Client: How can an antibody grip a surface that mixes hydrophobic patches, exposed backbone and charges of both signs? My target is a SWIM-type domain-containing protein from Planctomycetota.

Target sequence: MENVKAPTRTIRLVRPPNADGVGVFCLDIDGKCQFYTFLEIRCEIGGRGFAVHRLGQGELYHVRVGAPENTSCECLGFLRWGRCKHIAGLAALIRKGELPTRL

Starting antibody Fv: VH: QVQLVQSGAEVKKPGASVKVSCKASGYTFTQFVINWVRQATGQGLEWMGWINTVEGGTGYAQKFQGRVTMTRNTSISTAYMELSSLRSEDTAVYYCARYSLREEYESRAYWGQGTTVTVSS VL: QSVLTQPPSVSAAPGQKVTISCSGSSSNIGRDDVSWYQQLPGTAPKLLIYDDDERASGIPDRFSGSKSGTSATLGITGLQTGDEADYYCGTIDDSGIPEMVFGGGTKLTVL

This is the structural model for those sequences.
Amino acid sequence: MENVKAPTRTIRLVRPPNADGVGVFCLDIDGKCQFYTFLEIRCEIGGRGFAVHRLGQGELYHVRVGAPENTSCECLGFLRWGRCKHIAGLAALIRKGELPTRL
Amino acid sequence: QVQLVQSGAEVKKPGASVKVSCKASGYTFTQFVINWVRQATGQGLEWMGWINTVEGGTGYAQKFQGRVTMTRNTSISTAYMELSSLRSEDTAVYYCARYSLREEYESRAYWGQGTTVTVSS
Amino acid sequence: QSVLTQPPSVSAAPGQKVTISCSGSSSNIGRDDVSWYQQLPGTAPKLLIYDDDERASGIPDRFSGSKSGTSATLGITGLQTGDEADYYCGTIDDSGIPEMVFGGGTKLTVL
């Protein structure tokens, strides 16, 4: 099986960044939705930077997405495993061409 | 200790605006969004919106879109909620809230003490 | 105005068990996590339950949450007079742009 590491998930852009720069993506994990707000921020050390929070929760995570050496997140999943759903969500949207570079 | 301290009670006339402040302490202000929730006397909770404290982006409940503005000043760790075109039904206690500290370790909500806004002619 | 429906009140004697229901739809409880809040008289709300059934920090295990379909339930066992409060469910409604929504609240009276 090629999908051995995680439950089935779907990532969808629910609200594109608009005049205020804030977007929302949905992460559907085994039929349960999680909504994440994201706002692109200036990143001068490589990659594209984002402030991300799960709607209904409080913590803002600073996330970088780019080449492996420029990809990071402040969350415990990334610190423990080098990967997390914040990076996966933003990377999927970038790969789909849904987050054109604005900075 | 995490604290959210709000500005004092306000009495306003219909058609005016009110701006409520929420000063945060005991944590790094830009690590959490701030939510605003109101509660009319004897009524339930009503979510108004959130503000991203890093860059000031917002998400407002549809009911308040066009009348609410949320801002922040990171240098003094303070969030603001301004509600315009006030009506008598806007009479309520307004709360700022910071939800959970971390997804995996602590699940807490911190609420300000509330700010009573009374709209009367 | 509330998209989440709770009974207006429930009551039970000290030491008994009570449940508080929260009914929603497929655009909220049916696919989004539920939280529960306690509001003691004259105070701000306090988080009890998050992610449908997880207790917040410091909440005793006599408080529990569950969900089935489009309904969620808060359970309280070993009722104490100090549990007399208003209780709210909350979740995300995603029928349009996603928003946090609360139930109308349930007043618990401990007789």

Consultant: It has to combine nonpolar packing with well-placed polar partners. Every effect here comes from comparing modelled interfaces, so structures and outcomes alike are computed, not measured. Each mutant is judged against the parent sequence, the best so far, and numbering is sequential along each chain.

Client: What does heavy-chain Gln31Arg + Leu101Tyr + Glu104Asp do?

Consultant: Gln31 shares a backbone hydrogen bond with target Leu60, Leu101 grazes target Glu59, and Glu104 rests on target Leu76. Predicted stability is about unchanged, so the parent sequence stays. Arg31 and Asp104 preserve their predecessors' contacts. Tyr101 meets target Gln57 and heavy-chain Arg102 hydrogen-bonds to target Tyr61, without evident benefit.

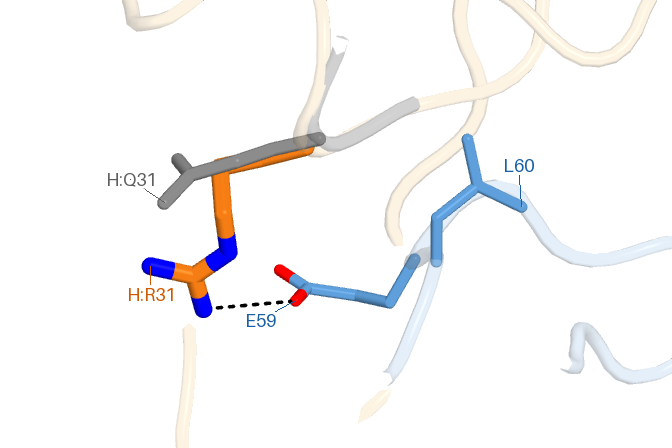
Heavy-chain Gln31Arg beside target Glu59 and Leu60, with the old side chain gray, the new one orange and target residues blue. Each close-up shows one of several predicted models, with close polar atoms joined by dashes; a bond that most other predictions lack is treated as absent in the text.

Client: And heavy-chain Gln31Lys + Val54Gln with light-chain Asp94Tyr?

Consultant: Gln31 bonds to target Leu60, Val54 skims target Ile41, Ala51, Leu60 and His62, and Asp94 lies against target Phe35. This mutant is predicted to destabilize the complex greatly and is dropped. No reliable binding arrangement emerges to show which mutation is responsible.

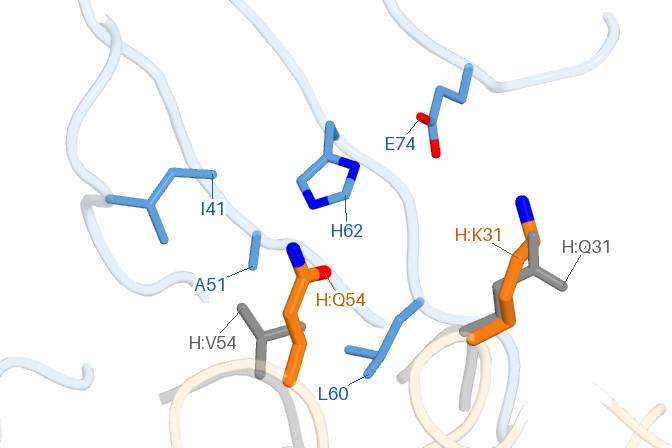
Heavy-chain Gln31Lys + Val54Gln near target Ile41, Leu60, His62 and Glu74.

Client: What about heavy-chain Val33Tyr + Thr53Asp?

Consultant: Val33 nestles among target His53, Gly58 and Leu60, bonding backbone to backbone with Gly58, while Thr53 brushes Leu60. Severe destabilization is predicted, with no dependable placement of the antibody. Tyrosine may be too large here, though the aspartate could also contribute.

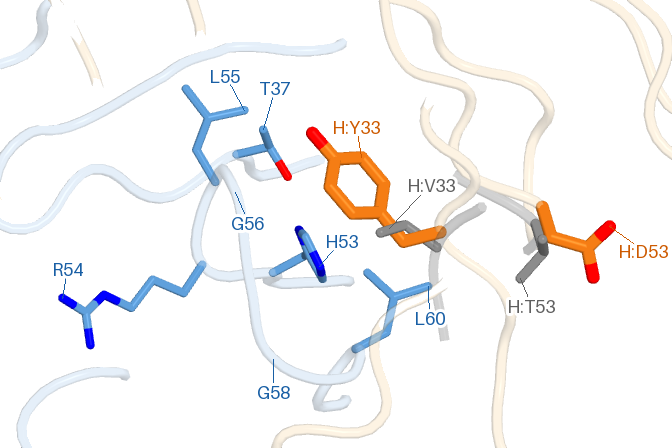
Heavy-chain Val33Tyr + Thr53Asp near target His53, Gly58 and Leu60.

Client: Heavy-chain Glu55Asp with light-chain Arg31Trp + Pro98Met?

Consultant: Glu55 contacts target Leu39 and Ile41, Arg31 packs against and backbone-bonds to target Cys33, and Pro98 covers target Val14 and Phe35. Together the mutations are predicted to destabilize the complex strongly. The geometry is too uncertain to read, but added bulk or losing proline's rigidity might disturb the light-chain loops.

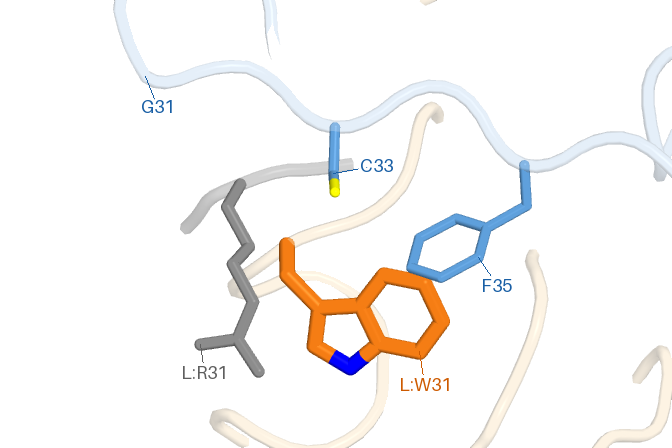
Light-chain Arg31Trp beside target Gly31, Cys33 and Phe35.

Client: How does heavy-chain Leu101His with light-chain Asp51Asn fare?

Consultant: Leu101 hardly reaches target Glu59, while Asp51 forms a salt bridge with target Arg54. Modelled stability holds level, and neither mutation is kept. The bridge disappears, but His101 meets target Gln57 and hydrogen-bonds to the backbone of target Gly56, possibly compensating.

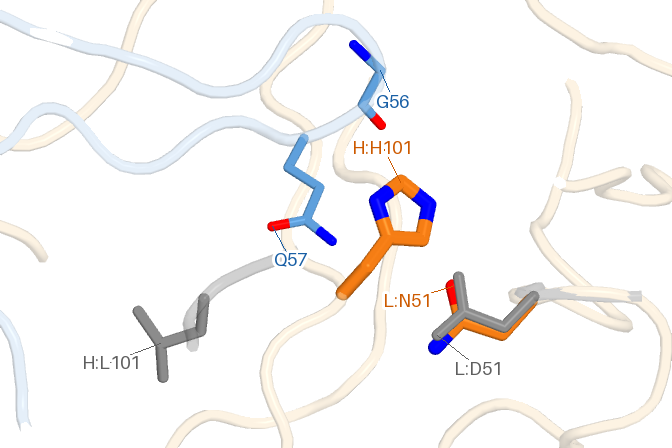
Heavy-chain Leu101His and light-chain Asp51Asn with target Gly56 and Gln57, the old binder overlaid on the new pose.

Client: And heavy-chain Arg102Ser + Glu104Arg?

Consultant: Arg102 grazes target Glu59, and Glu104 leans on target Leu76. The prediction is essentially neutral, so the parent sequence stands. Ser102 hydrogen-bonds to target Glu59, while Arg104 salt-bridges that glutamate and reaches target Tyr61, Glu74 and Leu76. These richer contacts do not explain the flat result.

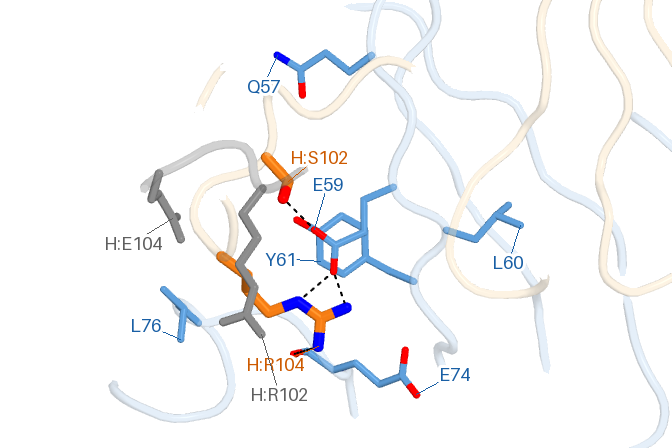
Heavy-chain Arg102Ser + Glu104Arg with target Glu59, Tyr61, Glu74 and Leu76, the old binder overlaid on the new pose.

Client: What happens with heavy-chain Phe32Lys + Ser100Val?

Consultant: Phe32 lies across target Gly58 and Glu59, and Ser100 just reaches the latter. The pair is predicted to destabilize the complex severely, leaving no trustworthy structure. Losing a flat ring against this loop is a plausible cause, but is not isolated.

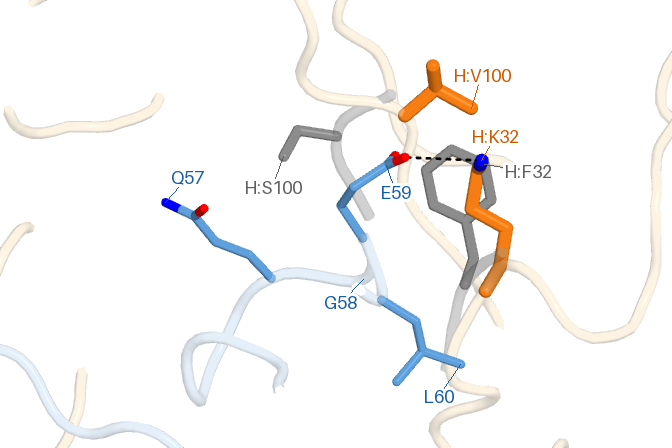
Heavy-chain Phe32Lys + Ser100Val along target Gln57 through Leu60.

Client: Heavy-chain Gln31Lys + Arg102Ser?

Consultant: Gln31 holds the backbone of target Leu60, and Arg102 skims target Glu59. This mutant is predicted to stabilize the complex and becomes the parent sequence. Lys31 keeps the backbone bond and salt-bridges target Glu74, Ser102 hydrogen-bonds to target Glu59, and heavy-chain Glu104 gains target Tyr61 and Cys75. Both new residues may suit this acidic patch, though neither is tested alone.

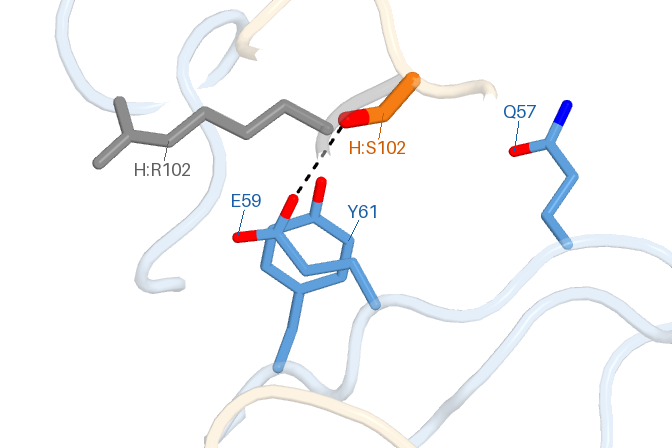
Heavy-chain Arg102Ser near target Gln57, Glu59 and Tyr61.

Client: What of light-chain Gly30Ser + Arg31Ile + Asp94Ser?

Consultant: Gly30 has no lasting contact, Arg31 engages target Cys33, and Asp94 meets target Phe35. Stabilization is predicted, and all three carry forward. Ser30 stays unengaged, Ile31 retains the backbone bond, and Ser94 still touches the ring. Removing a charge beside nonpolar target Phe35 may help, but the contacts give no clear explanation.

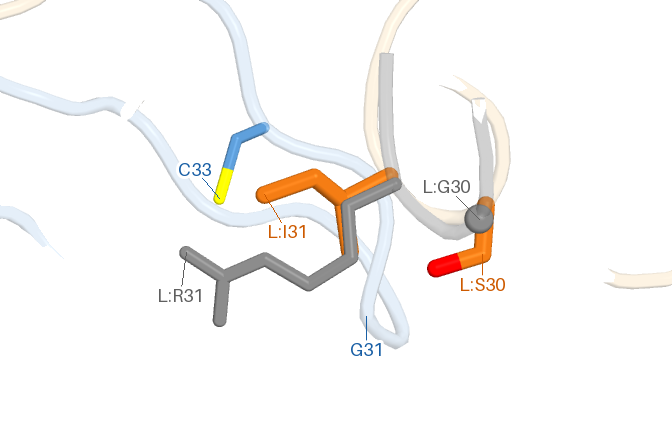
Light-chain Gly30Ser + Arg31Ile beside target Gly31 and Cys33.

Client: And light-chain Ser94Tyr alone?

Consultant: Ser94 sits against target Phe35. The replacement is predicted to destabilize the complex greatly, so serine stays. Both mutants carrying Tyr94 lack a credible bound arrangement, suggesting too little room for its ring.

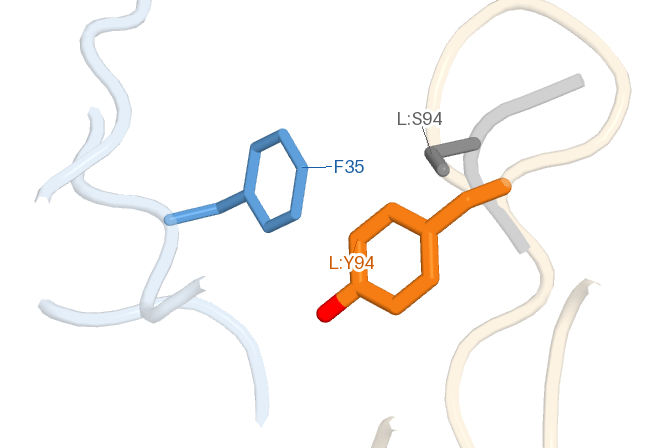
Light-chain Ser94Tyr beside target Phe35.

Client: Light-chain Ile31Tyr?

Consultant: Ile31 bonds through its backbone to target Cys33. Tyrosine is predicted to destabilize the complex and is set aside. It keeps that bond, hydrogen-bonds to target Arg12 and Asp28, and touches target Gly31, Cys33 and Phe35, so its contacts leave the loss unexplained.

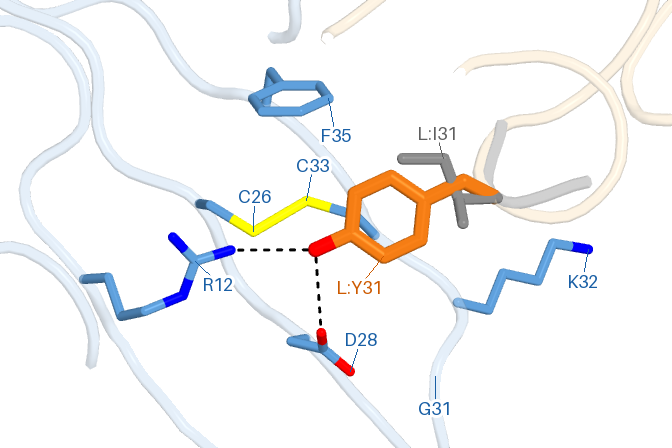
Light-chain Ile31Tyr among target Arg12, Asp28, Cys33 and Phe35.

Client: How about light-chain Asp32Ala?

Consultant: Asp32 lightly brushes target Cys33 and Phe35. Alanine is predicted to stabilize the complex and joins the parent sequence. Its own contacts remain faint, while light-chain Met100 gains target Leu55. The likely benefit is avoiding the cost of stripping water from a carboxylate beside nonpolar residues.

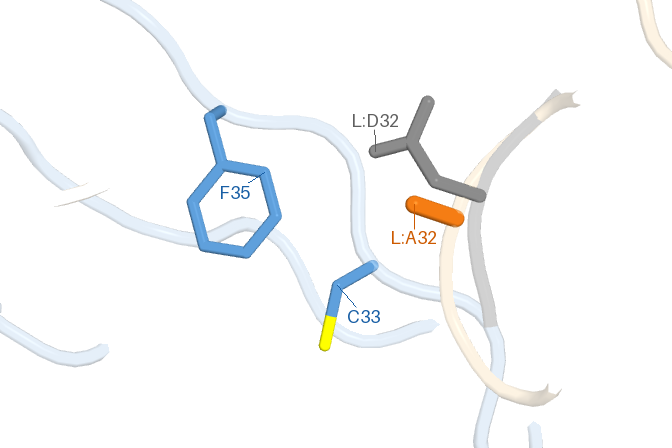
Light-chain Asp32Ala near target Cys33 and Phe35.

Client: Heavy-chain Phe32Asn + Val33Gln with light-chain Glu99Ile?

Consultant: Phe32 covers target Gly58 and Glu59, Val33 meets target His53, Gly58 and Leu60, and Glu99 grazes target Leu55. A large predicted destabilization rules this out. Asn32 and Gln33 both hydrogen-bond to target Gly58 but give up packing against Glu59 and Leu60, respectively. Ile99 finds no steady partner, and heavy-chain Ser102 loses its bond to target Glu59. Polar groups probably substitute poorly for the original packing.

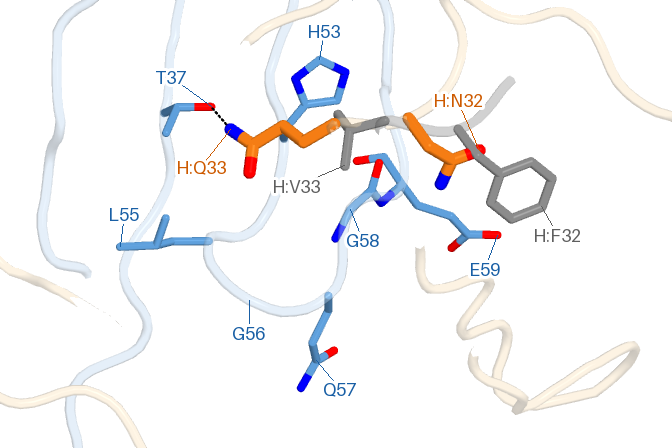
Heavy-chain Phe32Asn + Val33Gln near target His53, Gly58 and Glu59.

Client: And heavy-chain Val54Gln + Glu55His with light-chain Ile31Ala?

Consultant: Val54 now rests on target His62, Glu55 on target Leu39 and Ile41, and Ile31 on target Cys33. Computed stability scarcely moves, so nothing carries forward. Gln54 hydrogen-bonds to target His62, His55 contacts target Ile41 and His62, and Ala31 keeps only the backbone bond. Gains and losses may cancel.

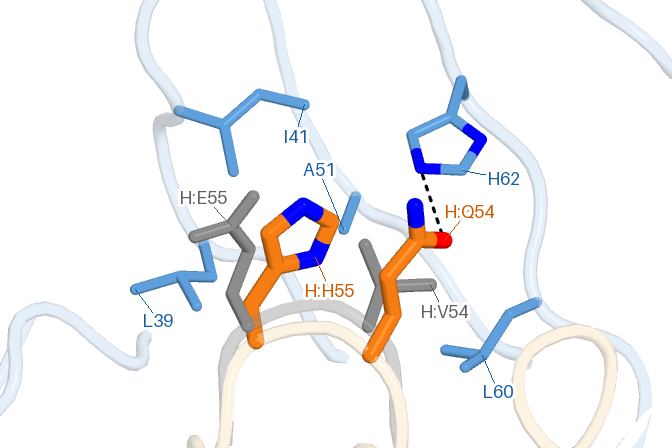
Heavy-chain Val54Gln + Glu55His near target Leu39, Ile41 and His62.

Client: What about heavy-chain Thr30Asp + Val54Lys with light-chain Ile31Arg?

Consultant: Thr30 skims target Leu60, Val54 touches target His62, and Ile31 engages target Cys33. This combination is predicted to stabilize the complex and becomes the parent sequence. Asp30 and Lys54 keep similar contacts, and heavy-chain Glu55 gains a hydrogen bond to target His62. The restored Arg31 retains the backbone bond and salt-bridges target Asp28, despite lying near target Arg12. These polar links may help, but arginine cannot take sole credit, especially as an earlier favorable mutant removes it.

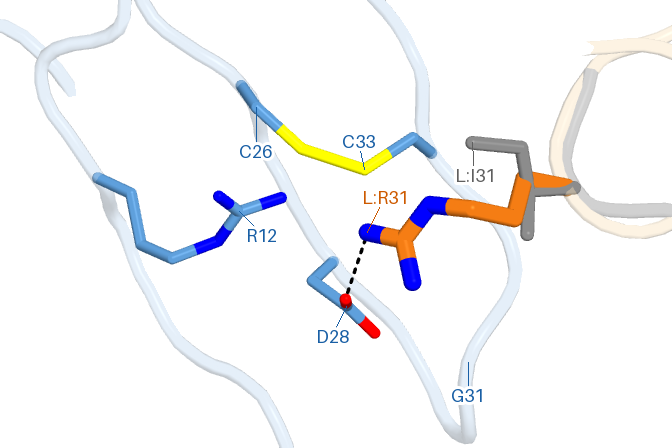
Light-chain Ile31Arg among target Arg12, Asp28 and Cys33.

Client: Heavy-chain Lys31Arg with light-chain Ile92Val + Ile97Asn?

Consultant: Lys31 now shows only its backbone bond to target Leu60. Ile92 contacts target Phe35 and Leu55, and Ile97 target Arg15. No appreciable change in stability is predicted, and the parent sequence remains. Val92 and Asn97 keep the same partners, and Arg31 adds a salt bridge to target Glu74 without net gain.

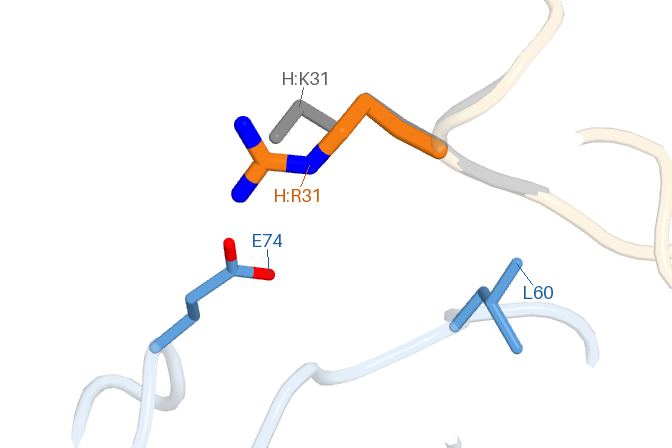
Heavy-chain Lys31Arg near target Leu60 and Glu74.

Client: Which design is best overall?

Consultant: It carries heavy-chain Thr30Asp + Gln31Lys + Val54Lys + Arg102Ser and light-chain Gly30Ser + Asp32Ala + Asp94Ser. Its complex is predicted to be far more stable than the starting one, with a confidently modelled interface.

Final sequence: VH: QVQLVQSGAEVKKPGASVKVSCKASGYTFDKFVINWVRQATGQGLEWMGWINTKEGGTGYAQKFQGRVTMTRNTSISTAYMELSSLRSEDTAVYYCARYSLSEEYESRAYWGQGTTVTVSS VL: QSVLTQPPSVSAAPGQKVTISCSGSSSNISRADVSWYQQLPGTAPKLLIYDDDERASGIPDRFSGSKSGTSATLGITGLQTGDEADYYCGTIDSSGIPEMVFGGGTKLTVL

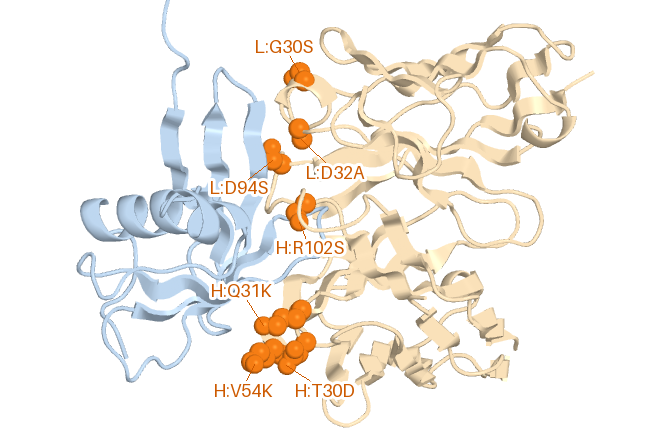
The whole final complex, with the target pale blue, the binder pale orange and side chains that differ from the start as orange spheres.

Client: So what does this target want from a binder?

Consultant: The predictions favor backbone pairing surrounded by snug packing. Heavy-chain residues 31 and 33 and light-chain residue 31 bond to the backbones of target Leu60, Gly58 and Cys33, respectively. Hydrophobic heavy-chain Phe32, Val33 and Trp50 cover the area around target His53 and Gly58. Around target Phe35, light-chain Ile92 and Pro98 supply packing, with small, uncharged residues preferred at light-chain 32 and 94.

Among polar contacts, the favored design pairs heavy-chain Ser102 and Glu104 with target Glu59 and Tyr61, and light-chain Arg31 with target Asp28. Light-chain Asp33, Asp51 and Asp52 face target Lys32 and Arg54. The predictions disfavor tyrosine at light-chain 31 or 94 and, from combined mutations only, polar replacements at heavy-chain 32 and polar or bulky ones at heavy-chain 33.